# Exploring a minibinder interface with an HxlR-family regulator

The surface this binder covers is mostly helical, with a hydrophobic patch, a short loop and charged side chains on either side. It belongs to an HxlR-family DNA-binding transcriptional regulator from Anaerotignum lactatifermentans DSM 14214.

Target sequence: MNDMAYKKLPKCPVETTMLFLKNRDSIILLGYILLGVLEKCELIKMTAMSEKTYQKTLDTLLKNGLITCGRNVLPTELGKSFKPVILAMADWGEKYKTQQKN

Starting minibinder, 78 residues: SIAEDLRELKRTIREIPYAGRASERLELGQEAYEAIFRIETKLESGEDRLSERERREVESDVRAAKEILADVLGEVFQ

Backbone model:
């Protein structure tokens, strides 16, 4: 995960996206950052992460070029481009859960 | 103005539970955080020239809004 240097990415674009999706914490933290949650204390509260997990996850997002950390945590253009994926995942997952309750 | 932004924030938060799709609730959440950012920026700049009482009231309303947002958006992510 965050200690993993991506020396070689899969040829398949879908499989490449799946590498990012393997890390649940990265997706959730990036999601809140994309919503505009900027401050560490708020991000930890909303994600319910320990401080250690938060820092590890943040480092992973930084390393993969999805955020920057200046005065506030901000998404990069690459990070922002992931928003439609998160929205689609939320909608599909919610639909699936609803159908499983039948 | 801060007053306009605060009205927008409150309206947006009230809409979140009624949005039918998770993506719509997330978009409303983003709108709410954008309004919060504008309010906090204006508070720091002193642009609206609020009294101390008015400032405390706005800060209290923003804190309350953040608590509600944490709850309703947590239901989407968690």
């Amino acid at each position: 995960m965050n200690d993993m240097a991506y020396k070689k990415l899969p040829k398949c674009p879908v499989e490449t996206t799946m590498l990012f999706l393997k890390n649940r914490d990265s997706i959730i933290l990036l999601g809140y950052i994309l919503l505009g949650v900027l401050e560490k204390c708020e991000l930890i509260k909303m994600t319910a992460m320990s401080e250690k997990t938060y820092q590890k996850t943040l480092d992973t997002l930084l390393k993969n070029g999805l955020i920057t950390c200046g005065r506030n945590v901000l998404p990069t253009e690459l990070g922002k481009s992931f928003k439609p994926v998160i929205l689609a995942m939320a909608d599909w997952g919610e639909k699936y859960k609803t159908q499983q309750k039948n | 103005s801060i007053a306009e932004d605060l009205r927008e924030l409150k309206r947006t938060i009230r809409e979140i539970p009624y949005a039918g799709r998770a993506s719509e609730r997330l978009e409303l959440g983003q709108e709410a955080y954008e309004a919060i950012f504008r309010i906090e920026t204006k508070l720091e700049s002193g642009e609206d020239r609020l009294s101390e009482r008015e400032r405390r009231e706005v800060e209290s309303d923003v804190r309350a809004a953040k608590e509600i947002l944490a709850d309703v958006l947590g239901e989407v992510f968690q």

The binder meets the target mainly through its second and third helices. Each step makes one or more substitutions in the incumbent, the best design so far, and they carry forward only if the variant replaces it. All structures and effects on binding described here come from computation rather than experiment.

## Step 1: Q30E

What happens when the binder's Gln30, in helix 2, becomes glutamate? Predicted binding stays about the same, and the starting design remains the incumbent.

Gln30 hydrogen-bonds to the target's Lys83 and Leu34 backbone. Glu30 exchanges these bonds for a salt bridge with Lys83 and still rests against target Leu35. Binder Glu27 meanwhile loses its own bridge to Lys83, so the gain and losses may cancel.

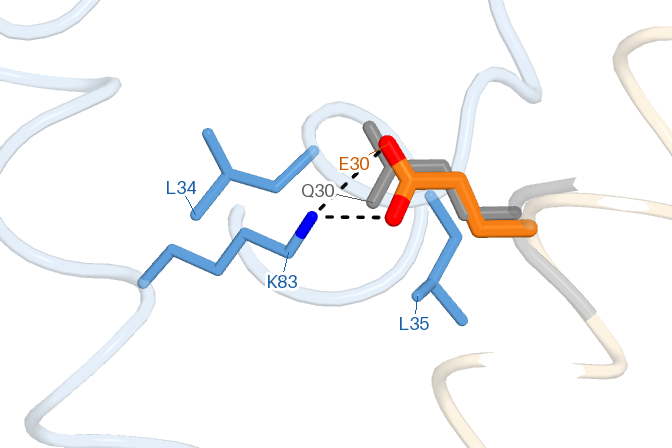
Q30E, with the old side chain in gray, the new one in orange and target Leu34, Leu35 and Lys83 in blue. Throughout, dashed lines are the polar contacts of just the one model drawn; only those that persist from model to model count as bonds in the text.

## Step 2: L26K

How does lysine fare in place of the binder's Leu26, in helix 2? It is predicted to diminish binding greatly, so leucine stays.

Leu26 lies against the target's Leu35 and Leu87. The variant cannot be placed reliably, leaving its contacts unknown, but burying a charge between those leucines would probably be costly.

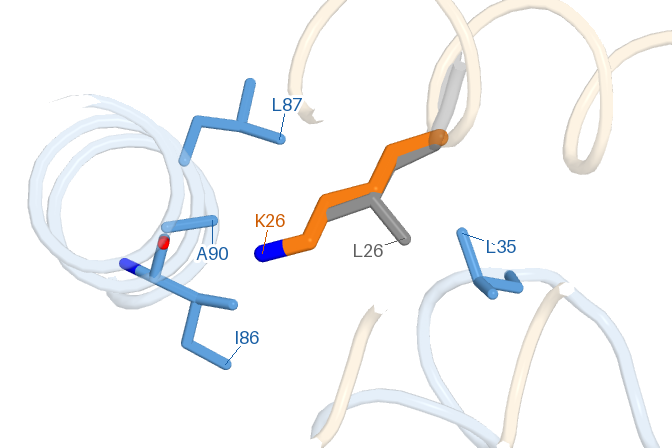
L26K laid onto the earlier pose, with target Leu35, Ile86, Leu87 and Ala90.

## Step 3: F77L/Q78N

What follows from placing leucine at binder position 77, in helix 3, and asparagine at the terminal position 78? The pair is predicted to boost binding, and this variant becomes the incumbent.

Phe77 touches the target's Gly31, Tyr32, Leu35 and Ile86, whereas Leu77 retains only Tyr32. Gln78 has no lasting partner, but the shorter Asn78 leans on Tyr32 and hydrogen-bonds both to it and to the target's Met46 backbone. Anchoring the tail may outweigh the lost packing, although neither substitution is tested alone.

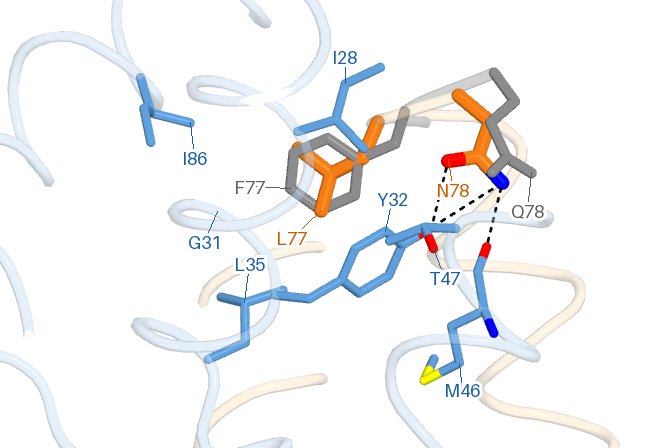
F77L/Q78N among target residues including Gly31, Tyr32, Leu35, Met46 and Ile86.

## Step 4: Y33K/E44W

What do lysine at 33 and tryptophan at 44 do in the binder's second helix? Together they are predicted to diminish binding sharply, and both are dropped.

Tyr33 covers the target's Gly36, Val37 and Met46. Lys33 keeps only Val37 of these and forms a salt bridge with target Glu42, while binder Lys66 loses its bridge and packing there. Position 44 makes no steady contact in either form. The missing aromatic ring is a plausible cause, though an indirect effect of Trp44 remains possible.

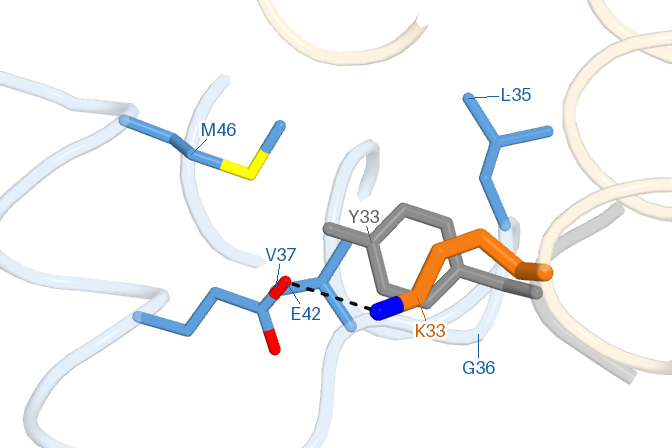
Y33K beside target Gly36, Val37, Glu42 and Met46.

## Step 5: A22V/E44R

How does helix 2 respond to valine at 22 and arginine at 44? Binding is predicted to diminish, leaving the incumbent in place.

Binder Ala22 nestles against the target's Ala90 and Glu94, with backbone hydrogen bonds to Asp91 and Glu94. Val22 keeps the packing but loses the bond to Glu94, and binder Arg25 loses its salt bridge to that residue. A branched side chain may crowd this end of the helix. Arg44 finds no stable target partner, but its share of the effect is unknown.

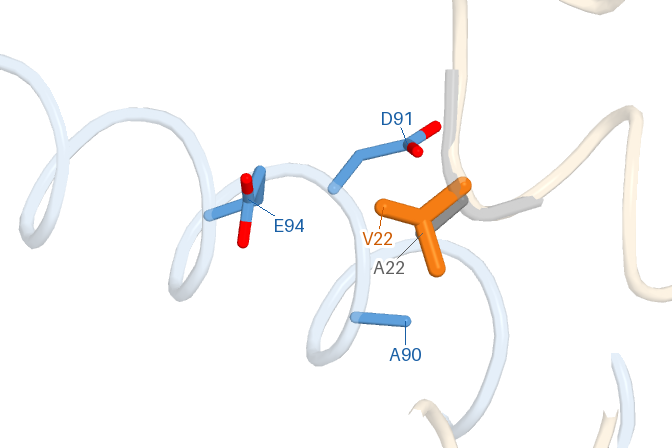
A22V next to target Ala90, Asp91 and Glu94.

## Step 6: Q30E

What does glutamate at 30 do in a binder that now carries F77L/Q78N? It leaves predicted binding essentially unchanged and is not kept.

Glu30 again gives up glutamine's hydrogen bonds and takes over the salt bridge to target Lys83 from binder Glu27, which now touches target Leu87. The lysine seems simply to switch partners.

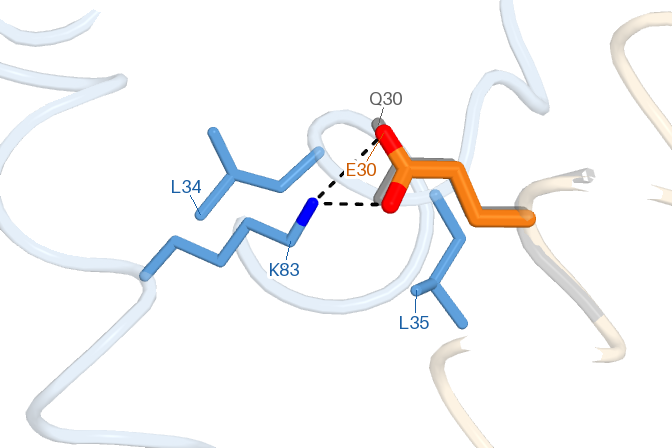
Q30E with target Leu34, Leu35 and Lys83.

## Step 7: R21S/L73Y

What comes of serine at 21, in the loop before helix 2, with tyrosine at 73, in helix 3? Predicted binding holds level, and the incumbent stays.

Ser21 only grazes the target's Asp91 and Glu94, giving up Arg21's salt bridge to Asp91. Leu73 touches target Leu35, while Tyr73 also reaches Tyr32 and Val37 and hydrogen-bonds to the Leu35 backbone. The two substitutions may offset each other, or each may matter little.

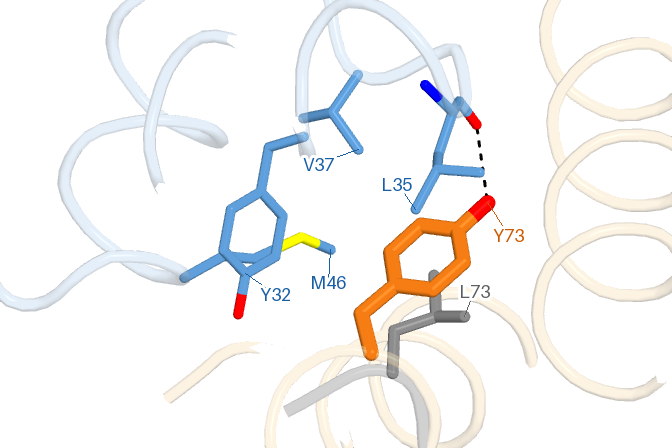
L73Y near target Tyr32, Leu35, Val37 and Met46.

## Step 8: E44D

Does shortening the binder's Glu44 to aspartate matter? No appreciable change in binding is predicted, so glutamate remains.

Neither residue engages the target steadily from this part of helix 2. Because aspartate preserves the charge, the result says little about tryptophan or arginine here.

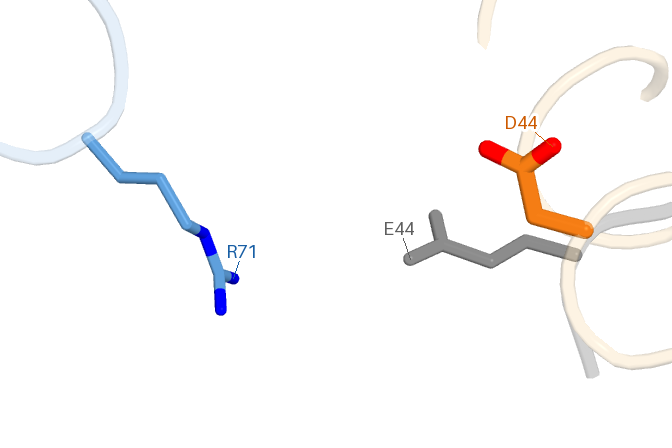
E44D shown with target Arg71.

## Step 9: A70K

What if the binder's Ala70, in helix 3, grows into lysine? Modelled binding is much the same, and alanine is retained.

Ala70 touches target Met46, and Lys70 adds packing against target Lys45. That extra contact brings two positively charged residues together, which may cancel any benefit.

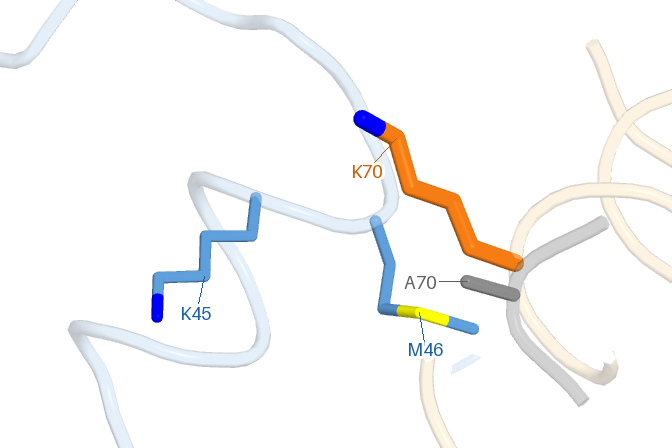
A70K alongside target Lys45 and Met46.

## Step 10: Y33W

How does tryptophan compare with the binder's Tyr33? It is predicted to boost binding and joins F77L/Q78N in the new incumbent.

Trp33 keeps the target's Val37 and Met46, leaves Gly36 and gains packing against Glu42. Elsewhere, binder Leu77 picks up target Gly31, and binder Glu40 no longer sits close to the like-charged target Glu39. The broader ring probably fits this patch better, which also agrees with the result for the Lys33 variant. Reduced repulsion may contribute.

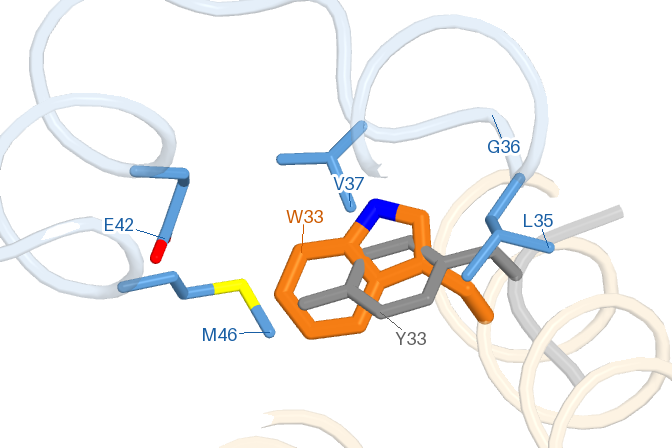
Y33W with target Gly36, Val37, Glu42 and Met46.

## Step 11: A70Y/L73F

What do tyrosine at 70 and phenylalanine at 73 bring to helix 3? Their predicted effect on binding is negligible, so neither carries forward.

Tyr70 extends beyond target Met46 to Lys45 and Glu42, hydrogen-bonding to the latter. Phe73 keeps target Leu35 and adds Tyr32, Val37 and Met46. However, binder Lys66 loses its packing against Glu42, and binder Glu40 again approaches target Glu39. These costs may absorb the gains from the larger rings.

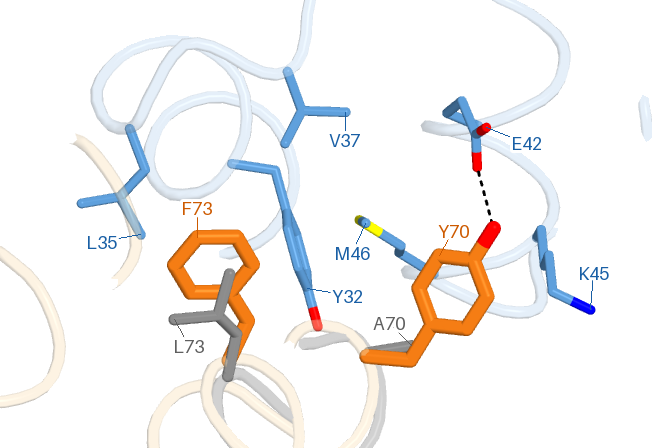
A70Y/L73F with target Tyr32, Leu35, Val37, Glu42, Lys45 and Met46.

## Step 12: Q30Y/N78F

What happens when the binder's amides at 30 and 78 become tyrosine and phenylalanine? The combination is predicted to diminish binding substantially and is set aside.

Tyr30 lies against the target's Leu34, Leu35 and Lys83 but lacks glutamine's hydrogen bond to Lys83. Phe78 contacts target Ile28, Tyr32 and Thr47, giving up the hydrogen bonds that Asn78 makes in this incumbent to Arg24, Tyr32 and Met46. Binder Gly74 gains a backbone bond to Tyr32, while binder Ala22, Leu26 and Leu77 each lose some packing. The added bulk may unsettle the whole interface, and either substitution could be responsible.

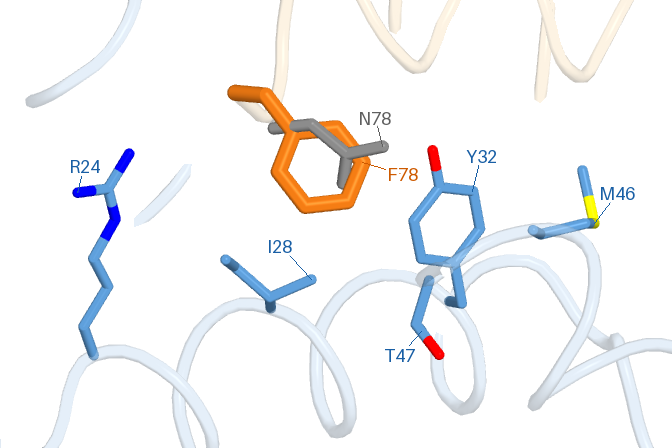
N78F among target Arg24, Ile28, Tyr32, Met46 and Thr47.

## Step 13: L26E/L69F

How does the binder fare with glutamate at 26 and phenylalanine at 69, in helix 3? Predicted binding diminishes greatly, and the incumbent stands.

No dependable pose emerges, so new contacts cannot explain the result. Leu69 only brushes target Met46, whereas Leu26 sits against target Leu35 and Leu87. Given L26K, a charge at 26 is the likelier cause.

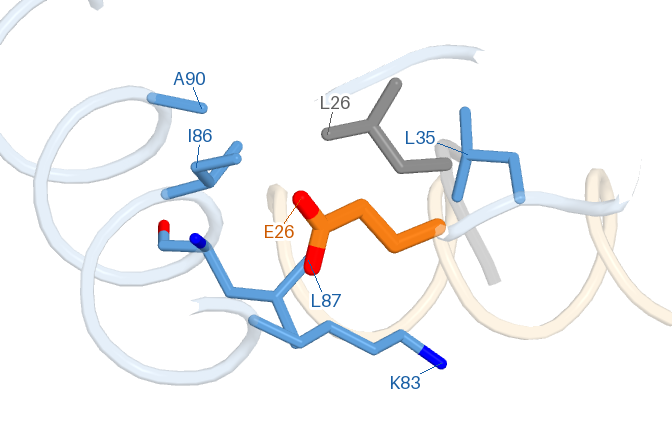
L26E laid onto the earlier pose, with target Leu35, Lys83, Ile86, Leu87 and Ala90.

## Step 14: R21H/N78L

What is the effect of histidine at 21 and leucine at 78, both outside the binder's helices? Binding is predicted to stay roughly level, and neither is adopted.

His21 loses the salt bridge to target Asp91. Leu78 keeps a backbone hydrogen bond to target Arg24 but trades the Tyr32 and Met46 contacts for packing against Ile28. Binder Leu73 gains target Tyr32 as binder Leu77 loses Gly31. Apparently neither the Arg21 bridge nor the Asn78 amide is indispensable.

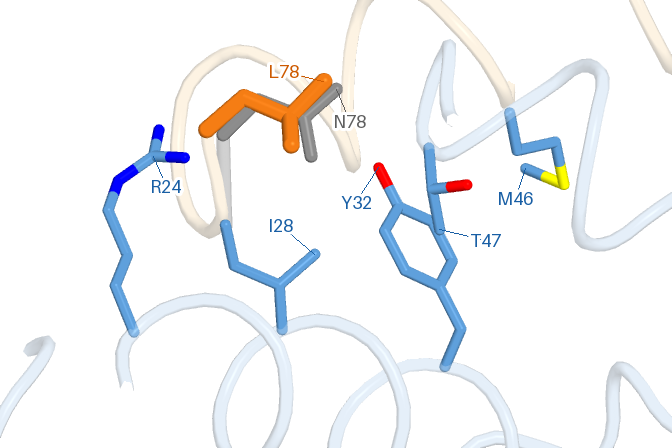
N78L with target Arg24, Ile28, Tyr32, Met46 and Thr47.

## Step 15: L26Q

What does glutamine, polar but uncharged, do at binder position 26? It is predicted to diminish binding severely, so Leu26 stays.

The binder adopts a different pose. Where leucine meets the target's Leu35 and Leu87, Gln26 instead touches Ile28 and hydrogen-bonds to the Thr47 backbone. This suggests that the original pose depends on a hydrophobic side chain here, and that avoiding charge is not enough.

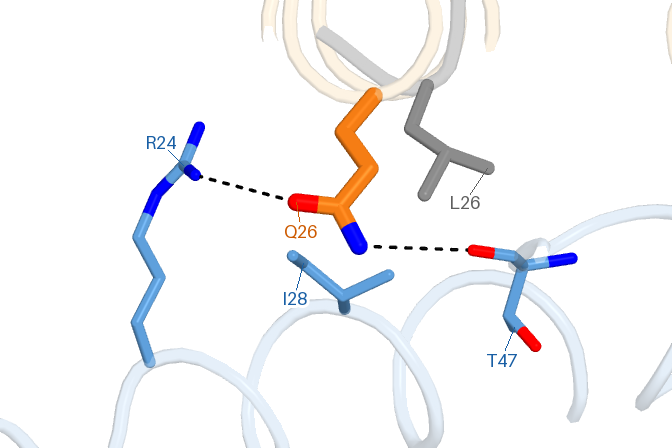
L26Q with the old binder laid onto the new pose, near target Arg24, Ile28 and Thr47.

## Step 16: A22R/L26F

What results from arginine at 22 and phenylalanine at 26 in helix 2? The pair is predicted to diminish binding by a wide margin and is not kept.

Arg22 forms salt bridges with the target's Asp91 and Glu94, but alanine's backbone hydrogen bonds disappear, as does binder Arg25's bridge to Glu94. Phe26 adds target Leu34 and Lys83 to leucine's partners. Binder Gln30, Ala70 and Leu73 gain contacts, while binder Asn78 loses its hold on target Tyr32. The larger side chains may shift how the binder sits, though their effects cannot be separated.

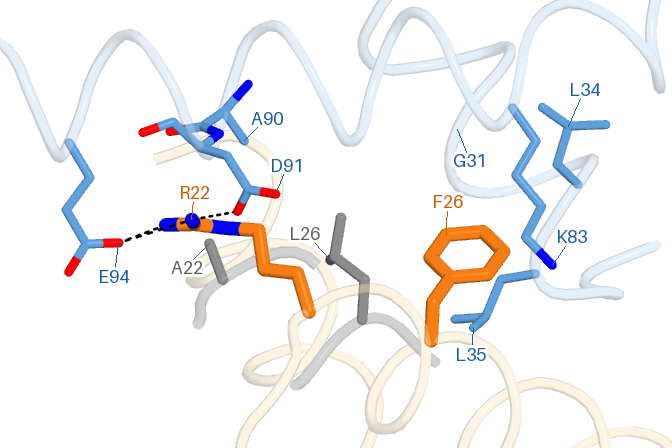
A22R/L26F with target Leu34, Leu35, Lys83, Ala90, Asp91 and Glu94.

## What this target wants from a binder

The best design overall is the incumbent from step 10, carrying Y33W/F77L/Q78N. Together these substitutions are predicted to boost binding greatly over the start, and the interface is modelled with confidence.

Final sequence: SIAEDLRELKRTIREIPYAGRASERLELGQEAWEAIFRIETKLESGEDRLSERERREVESDVRAAKEILADVLGEVLN

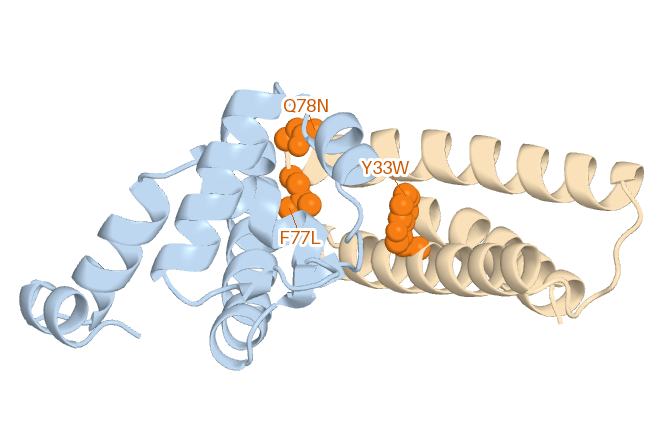
The final complex, with the target in pale blue, the binder in pale orange and the Y33W/F77L/Q78N side chains as orange spheres.

The predictions favor two hydrophobic anchors on the binder's second helix: leucine at 26 against target Leu35 and Leu87, and a broad aromatic ring at 33, with tryptophan over target Val37, Glu42 and Met46. They also favor Leu77 and Asn78 as a pair around target Tyr32, although a variant with leucine at 78 does about as well.

Around these anchors, the favored design keeps a small alanine at 22, whose backbone bonds to target Asp91 and Glu94, supported by binder Ser23 and Arg25. Either glutamine or glutamate at 30 suits target Lys83. Binder positions 21, 70 and 73 accept varied side chains in the combinations tried, with no predicted gain.

The predictions argue most clearly against a charged or polar residue at 26. With less certainty, since the evidence comes from paired substitutions, they discourage extra bulk at 22, 26 or 30, lysine at 33 and phenylalanine at 78. Added contacts appear to help little when they displace existing ones.